Mutations in a minibinder designed against a DUF2442 domain-containing protein

The target is a DUF2442 domain-containing protein from unclassified Ignavibacteriota.

Target sequence: MTKYPKIIDAKAKSPYVIEVLFDNQITKIYDFEPLLSDANFRILNEFNVFKNFSISAGGYGLEWNEDLDISESELWVNGKERE

Starting binder sequence: MRYPVTIRIKPAPQEGIFGDRLLAVAIVRSEEELERVLRILLRAYGRDKMIAVVIKVGGEMRHFYVSPSDDEDEVVREVKKFVRSVN

The predicted pose of the binder on its target:
Amino acid sequence: MTKYPKIIDAKAKSPYVIEVLFDNQITKIYDFEPLLSDANFRILNEFNVFKNFSISAGGYGLEWNEDLDISESELWVNGKERE
Amino acid sequence: MRYPVTIRIKPAPQEGIFGDRLLAVAIVRSEEELERVLRILLRAYGRDKMIAVVIKVGGEMRHFYVSPSDDEDEVVREVKKFVRSVN
Repeated sequence: MTKYPKIIDAKAKSPYVIEVLFDNQITKIYDFEPLLSDANFRILNEFNVFKNFSISAGGYGLEWNEDLDISESELWVNGKERE
Repeated sequence: MRYPVTIRIKPAPQEGIFGDRLLAVAIVRSEEELERVLRILLRAYGRDKMIAVVIKVGGEMRHFYVSPSDDEDEVVREVKKFVRSVN
């Protein structure tokens, strides 16, 4: 079974970008703007909601509420490595 | 005694295609039900492409990224192993 790096830290950098540090010591930048028109993610257009997330147990995602999270694999595959 | 385990099925991430959408969700109340439902979901969603199998139990979560070439019995064993480690 495939495995992806786990999240060890994350912070909002700006609306609507999150910087994510993975357990392989690589940092990626994920731009949420493509997702913000999706009904599931639209609430994140409110920056006070966007910036207030937690890291899911085991580093498998970022969680805003019980119904809204994003997986570590999405952040890894579609994140951009920071130089 | 209650044994609610949540199984969520998501597509595996694809480079350049943003999204983390839910394909299916099931709540199971025993290990027997976990195995039966998981095999159904693997067969329904995992035959042609890699999927994410998300297992939530208690305050714990784990993602299993399963490809069509993975052995179904091994996937079931690994999921059961995780659930047993929490409960």

All structures and binding changes described here are computational predictions, not experimental observations.

Each mutant is built on and compared with the template, the best design so far, which is initially the starting binder. The first changes Gln14 to Glu, at a loop position whose backbone hydrogen-bonds to target Asn78. This mutant should bind much less avidly than the template. No reliable complex emerges. The added charge may be unwelcome near the acidic target surface, although a backbone contact alone does not explain the loss.

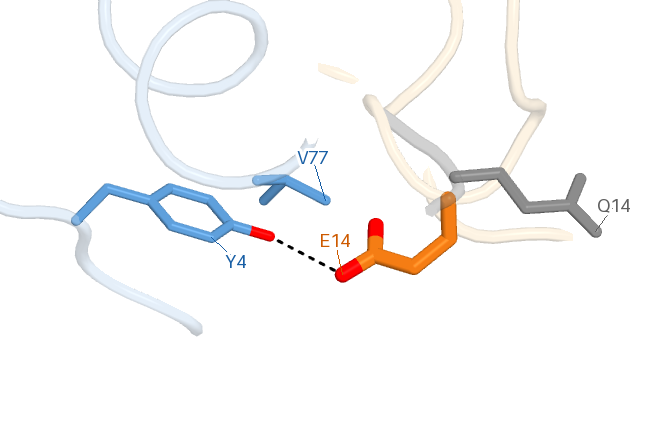
Gln14 to Glu near target Tyr4 and Val77, with the old side chain gray, the new one orange and target residues blue. Only one of the repeated predictions is pictured each time, with dashes for its possible hydrogen bonds; the text counts only contacts that most of the models share.

Binder Pro13, in the same loop, rests against target Ser73 and Val77. Changing it to Thr sharply compromises predicted affinity. The binding mode becomes uncertain, perhaps because the proline ring both supplies a nonpolar surface and restrains the loop.

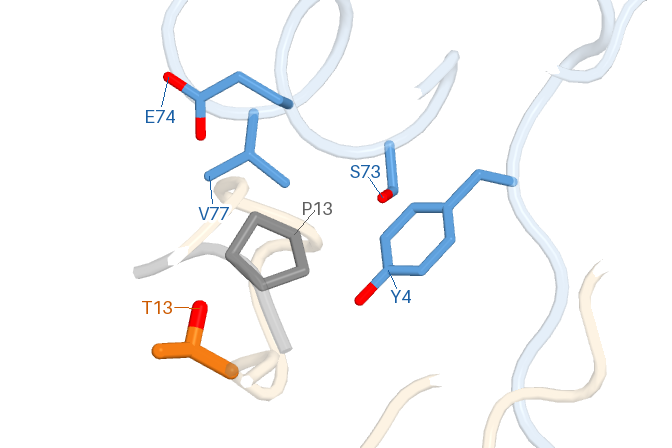
Pro13 to Thr, overlaid on the template's pose, with target Tyr4, Ser73, Glu74 and Val77.

One mutant combines Arg8 to Ala, Phe18 to Tyr and Asp70 to Gly. In the template, Arg8 forms a salt bridge with target Asp69, Phe18 lies against target Tyr30, Pro34, Leu35 and Asn78, and Asp70 contacts target Met1. The variant is predicted to be a far worse binder. It has no dependable pose, and although losing the salt bridge is a plausible cost, the three effects cannot be separated.

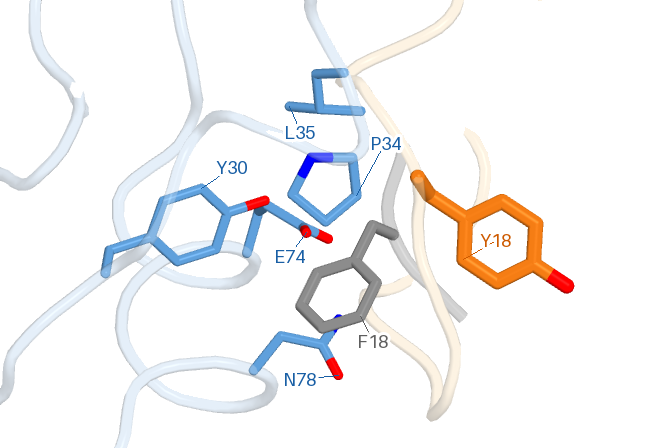
Phe18 to Tyr, overlaid on the template's pose, with target Tyr30, Pro34, Leu35, Glu74 and Asn78.

Val75, in the binder's second helix, packs against target Met1. With Val75 to Ile, binding is expected to decrease greatly. Ile75 only grazes Met1. Binder Lys56 gains a hydrogen bond to the backbone of target Glu66, but Lys10 and His63 lose theirs to target Ser71 and Glu72, respectively. The extra methyl group may shift how the binder sits.

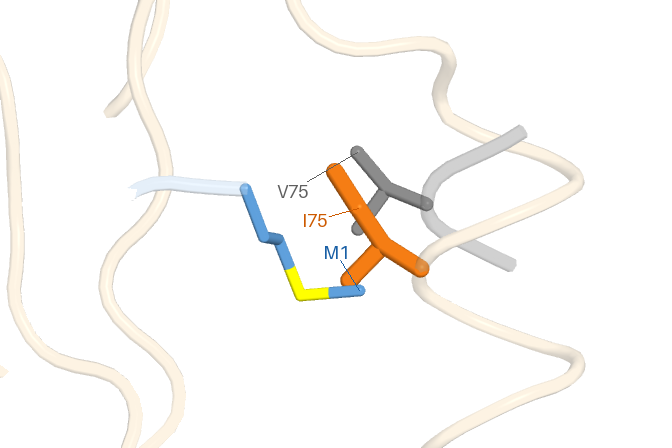
Val75 to Ile beside target Met1.

The backbone of binder Gly16 hydrogen-bonds to target Asn78. The Gly16 to Gln mutant should bind far less avidly than the template. It cannot be placed on the target with confidence, possibly because the loop needs a backbone conformation that glycine adopts most easily.

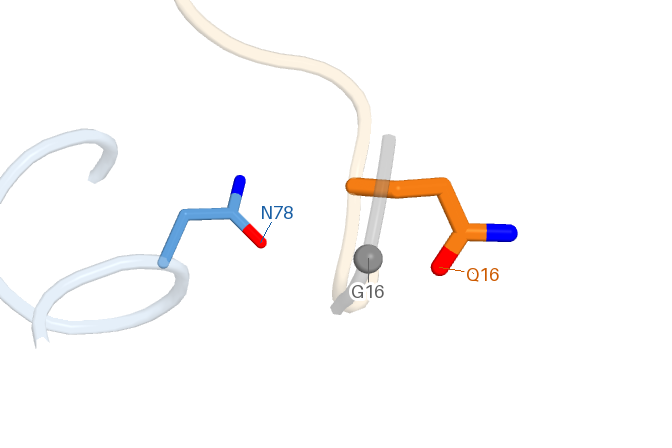
Gly16 to Gln, overlaid on the template's pose, with target Asn78.

Binder Glu15 makes only glancing contact with target Val77 and Asn78. Replacing it with Leu gives a much lower predicted affinity. No well-defined complex results, and the sparse original contacts do not explain why.

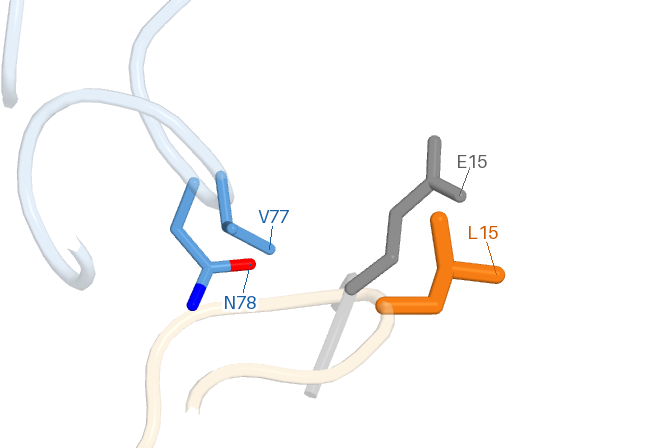
Glu15 to Leu, overlaid on the template's pose, with target Val77 and Asn78.

Binder Asp70, the loop residue lying against target Met1, is next changed to Leu. This variant is modelled as a far worse binder than the template, and its pose is unresolved. Since the mutant carrying Gly70 also fares poorly, Asp may help to shape this loop.

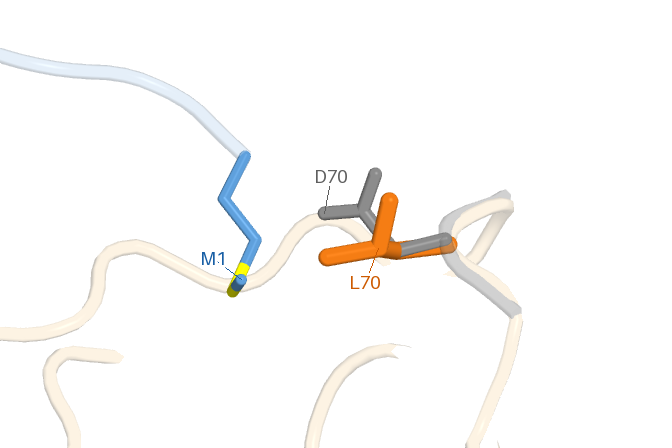
Asp70 to Leu, overlaid on the template's pose, with target Met1.

Glu78, in the binder's second helix, also contacts target Met1. With Glu78 to Arg, binding is expected to fall steeply. No trustworthy pose remains. The charge reversal may be unfavorable near the target's positively charged amino terminus.

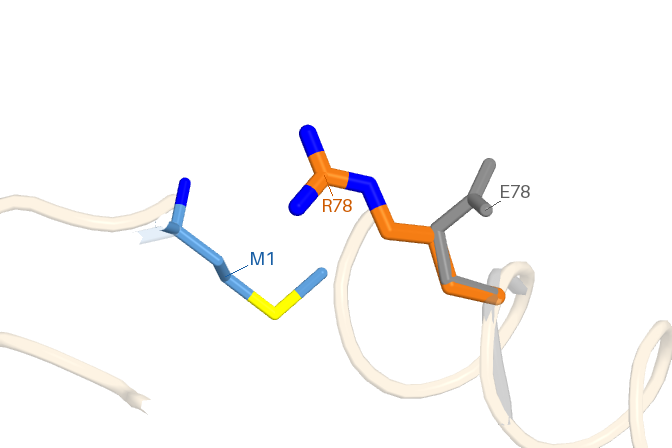
Glu78 to Arg, overlaid on the template's pose, with target Met1.

Tyr65, on the binder's fourth strand, pairs its backbone with target Thr2, packs against Thr2, Tyr4, Glu72 and Ser73, and hydrogen-bonds to the last two. The Tyr65 to Gln mutant should bind much less avidly. Gln65 keeps these contacts except those with Glu72. Binder Lys56 gains a salt bridge with target Asp69, while Lys10 and Gly19 lose hydrogen bonds to target Ser71 and Glu74. The aromatic ring probably fills this site in a way that a flexible amide cannot.

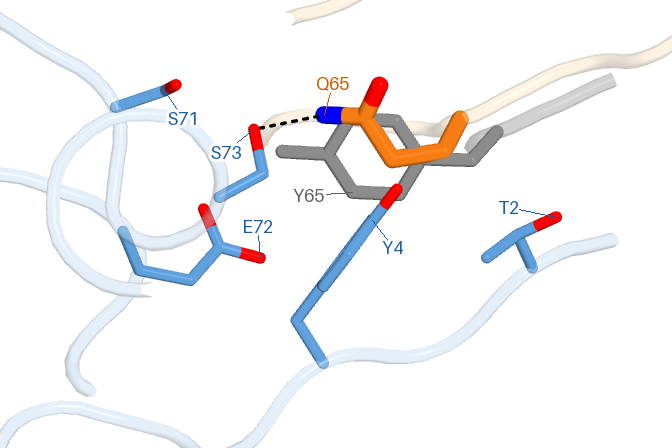
Tyr65 to Gln with target Thr2, Tyr4, Ser71, Glu72 and Ser73.

Binder Ile17 hydrogen-bonds to target Asn78 through its backbone. Ile17 to Glu improves predicted affinity, and this mutant becomes the template. Glu17 merely brushes target Glu74 and Asn78, and binder Gly19 loses its bond to Glu74. However, binder Phe18 now reaches target Ile70, and binder Asp20 no longer sits close to the like charge of target Asp69. The benefit may therefore come from a resettled loop.

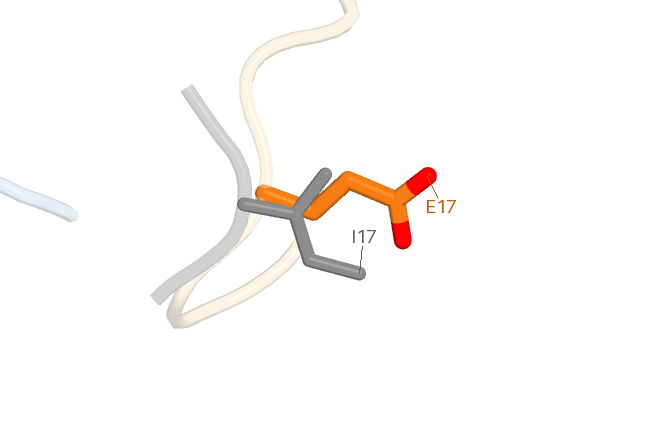
Ile17 to Glu, with no target residue close enough to be drawn.

Gln14 to Asn, Phe18 to Tyr and Asp20 to Val are introduced together. In the template, the Gln14 backbone bonds to target Asn78, and Phe18 contacts target Leu35, Phe41, Ile70 and Glu74. Asp20 lies against target Ile70 and Glu74 and hydrogen-bonds to the side chain and backbone of target Ser71. The variant is predicted to be a worse binder. Asn14 keeps the backbone bond, Tyr18 retains only Leu35 and Glu74, and Val20 packs against Leu35, Phe41, Ile70 and Glu74 without bonding to Ser71. Those lost bonds may matter, but no mutation is isolated here.

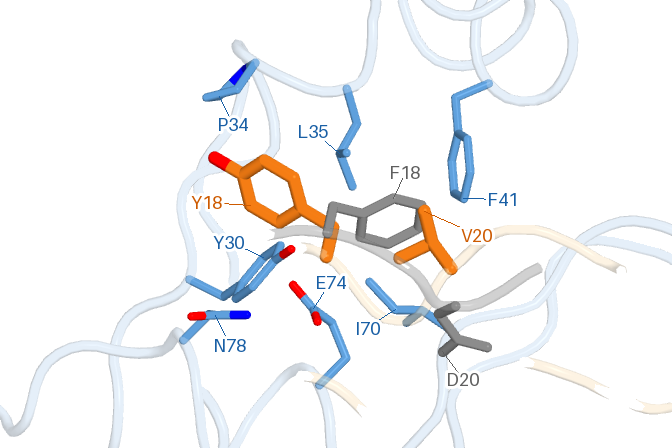
Phe18 to Tyr and Asp20 to Val with target Tyr30, Pro34, Leu35, Phe41, Ile70, Glu74 and Asn78.

Binder Asp20, the partner of target Ser71, is then changed on its own to Ile. Binding is expected to decrease greatly relative to the template. Ile20 packs only against target Phe41, and binder Phe18 loses contact with target Phe41 and Ile70. Together with the Val20 mutant, this suggests that nonpolar contact cannot replace the hydrogen bonds to Ser71.

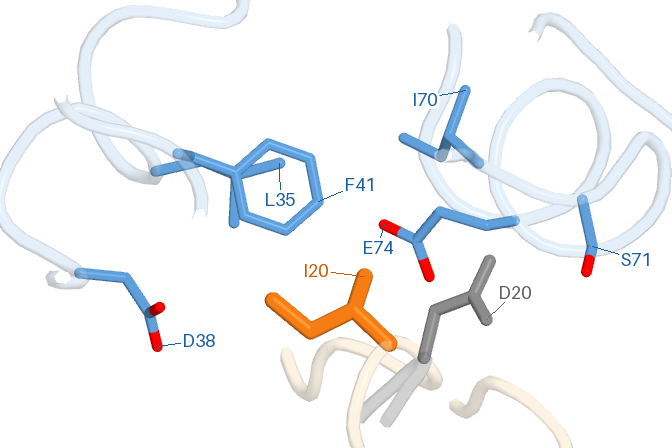
Asp20 to Ile with target Leu35, Asp38, Phe41, Ile70, Ser71 and Glu74.

Glu60, on the binder's fourth strand, scarcely reaches target Ala57. The Glu60 to Phe mutant should bind less avidly than the template. The ring makes no better contact, and binder Asp20 again approaches target Asp69. That repulsion may contribute, with no new packing to offset it.

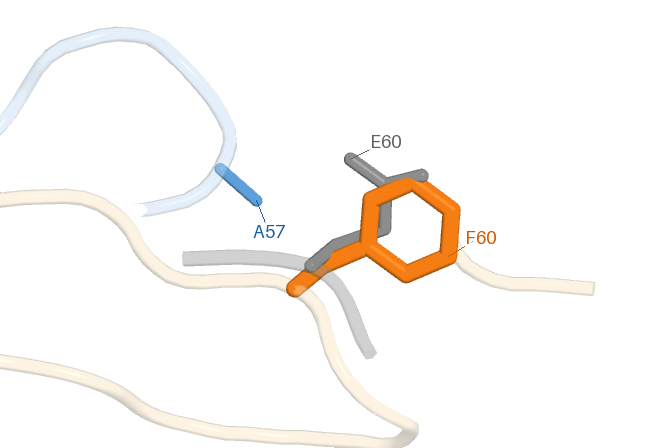
Glu60 to Phe near target Ala57.

Arg62, on the same binder strand, packs against target Tyr60 and lies near the like charge of target Lys3. Arg62 to His gives an improved predicted affinity and is carried forward in the template. His62 keeps the packing and adds a hydrogen bond to Tyr60. The largely neutral imidazole probably also relieves repulsion from Lys3.

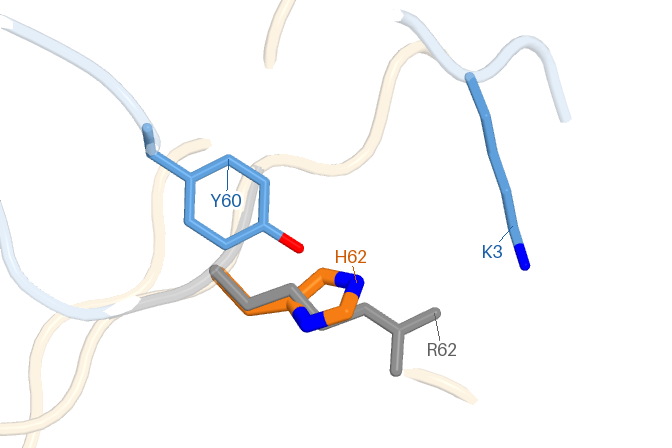
Arg62 to His with target Lys3 and Tyr60.

Binder Tyr65, which contacts target Thr2, Tyr4, Glu72 and Ser73, is now changed to Arg. The variant is predicted to be a far worse binder than the template. It yields no reliable complex, despite offering a positive charge near Glu72. As with Gln, a flexible polar chain seems a poor substitute for the phenol ring.

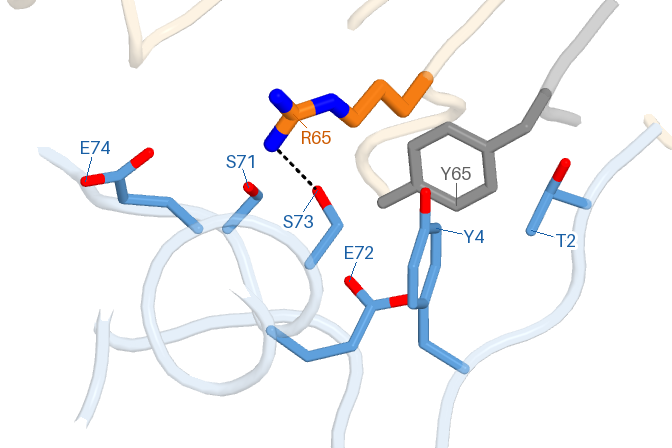
Tyr65 to Arg with target Thr2, Tyr4, Ser71, Glu72, Ser73 and Glu74.

Binder His63 packs against target Tyr60 and Ser71 and hydrogen-bonds to target Glu72. With His63 to Tyr, binding is expected to drop sharply. Tyr63 retains only Tyr60, while binder Lys10 loses its bond to Ser71 and binder Met61 loses contact with Tyr60. The larger ring probably fits poorly and cannot reproduce the bond to Glu72.

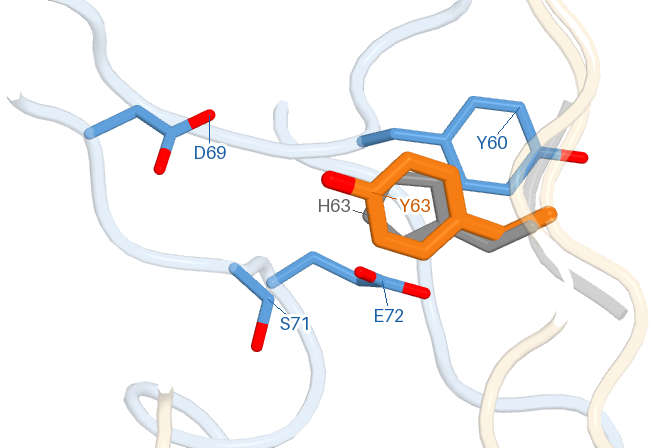
His63 to Tyr with target Tyr60, Asp69, Ser71 and Glu72.

Another mutant combines Glu17 to Tyr, Phe18 to Pro and Leu41 to Phe. In the template, Glu17 grazes target Glu74 and Asn78, Phe18 packs against target Leu35, Phe41, Ile70 and Glu74, and Leu41, in the first helix, has no persistent target contact. This mutant should bind more avidly, and it becomes the template. Tyr17 and Pro18 touch the target only lightly, binder Phe41 makes no lasting contact, and binder Val66 leaves target Met1. The contacts do not explain the gain. Proline might stiffen the loop, but none of the three mutations can be credited individually.

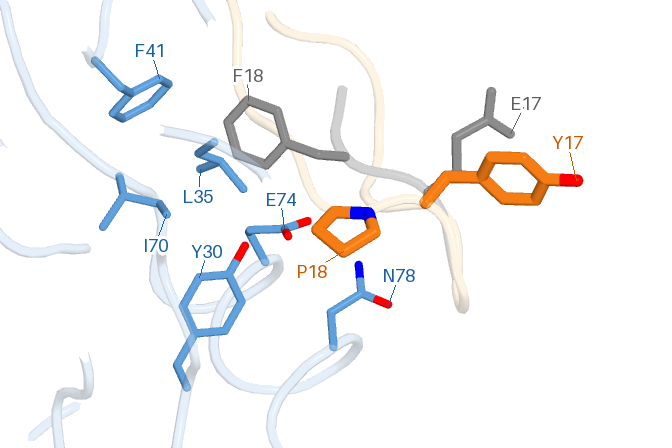
Phe18 to Pro and Glu17 to Tyr with target Tyr30, Leu35, Phe41, Ile70, Glu74 and Asn78.

Tyr17 to Glu and Pro18 to Phe, which reverse two of those mutations, are combined with His62 to Ala. In the template, Tyr17 brushes target Asn78, Pro18 skims target Tyr30, Leu35, Glu74 and Asn78, and His62 packs against and bonds to target Tyr60. Predicted affinity is compromised. Glu17 and Phe18 recover their earlier contacts, but Ala62 keeps only the packing against Tyr60, and binder Lys10 and Gly19 lose their bonds to target Ser71 and Glu74. The loop reversal, the missing imidazole or both may be responsible.

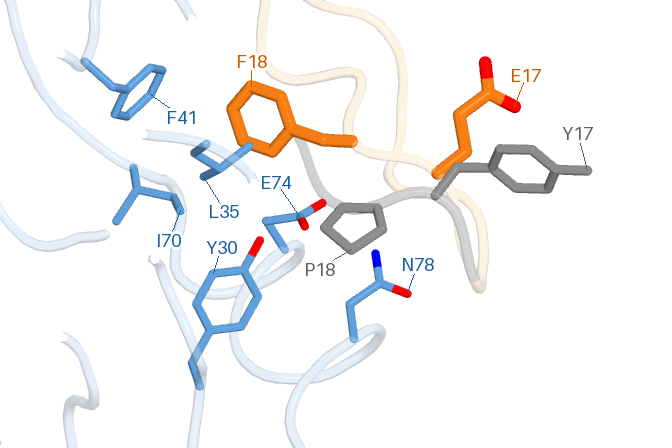
Pro18 to Phe and Tyr17 to Glu with target Tyr30, Leu35, Phe41, Ile70, Glu74 and Asn78.

The best design overall carries Ile17 to Tyr, Phe18 to Pro, Leu41 to Phe and Arg62 to His. It has a confidently modelled interface and is predicted to bind far better than the starting binder.

Final binder sequence: MRYPVTIRIKPAPQEGYPGDRLLAVAIVRSEEELERVLRIFLRAYGRDKMIAVVIKVGGEMHHFYVSPSDDEDEVVREVKKFVRSVN

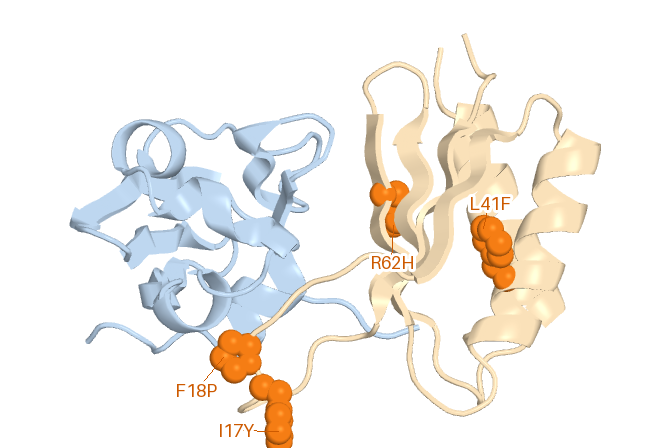
The final complex, with the target pale blue, the binder pale orange and side chains that differ from the start shown as orange spheres.

The predictions favor a binder that meets target Asp69 to Ser73 with precisely placed polar groups. Binder Arg8 and Lys10 supply positive charge to Asp69, Lys10 and Asp20 hydrogen-bond to Ser71, His63 bonds to Glu72, and Tyr65 engages Glu72 and Ser73 while pairing with target Thr2. Beside target Tyr60 and Lys3, a neutral hydrogen-bonding ring at binder position 62 is preferred to Arg. The binder loop that meets target Val77 and Asn78 does best with Pro13, Gln14, Glu15 and Gly16 retained, whereas positions 17 and 18 accept change and need not pack extensively. Around target Met1, the predictions favor keeping binder Asp70, Val75 and Glu78. They disfavor nonpolar side chains at binder position 20, a larger ring at 63, flexible replacements for Tyr65, and added hydrophobic bulk at the marginal positions 15 and 60.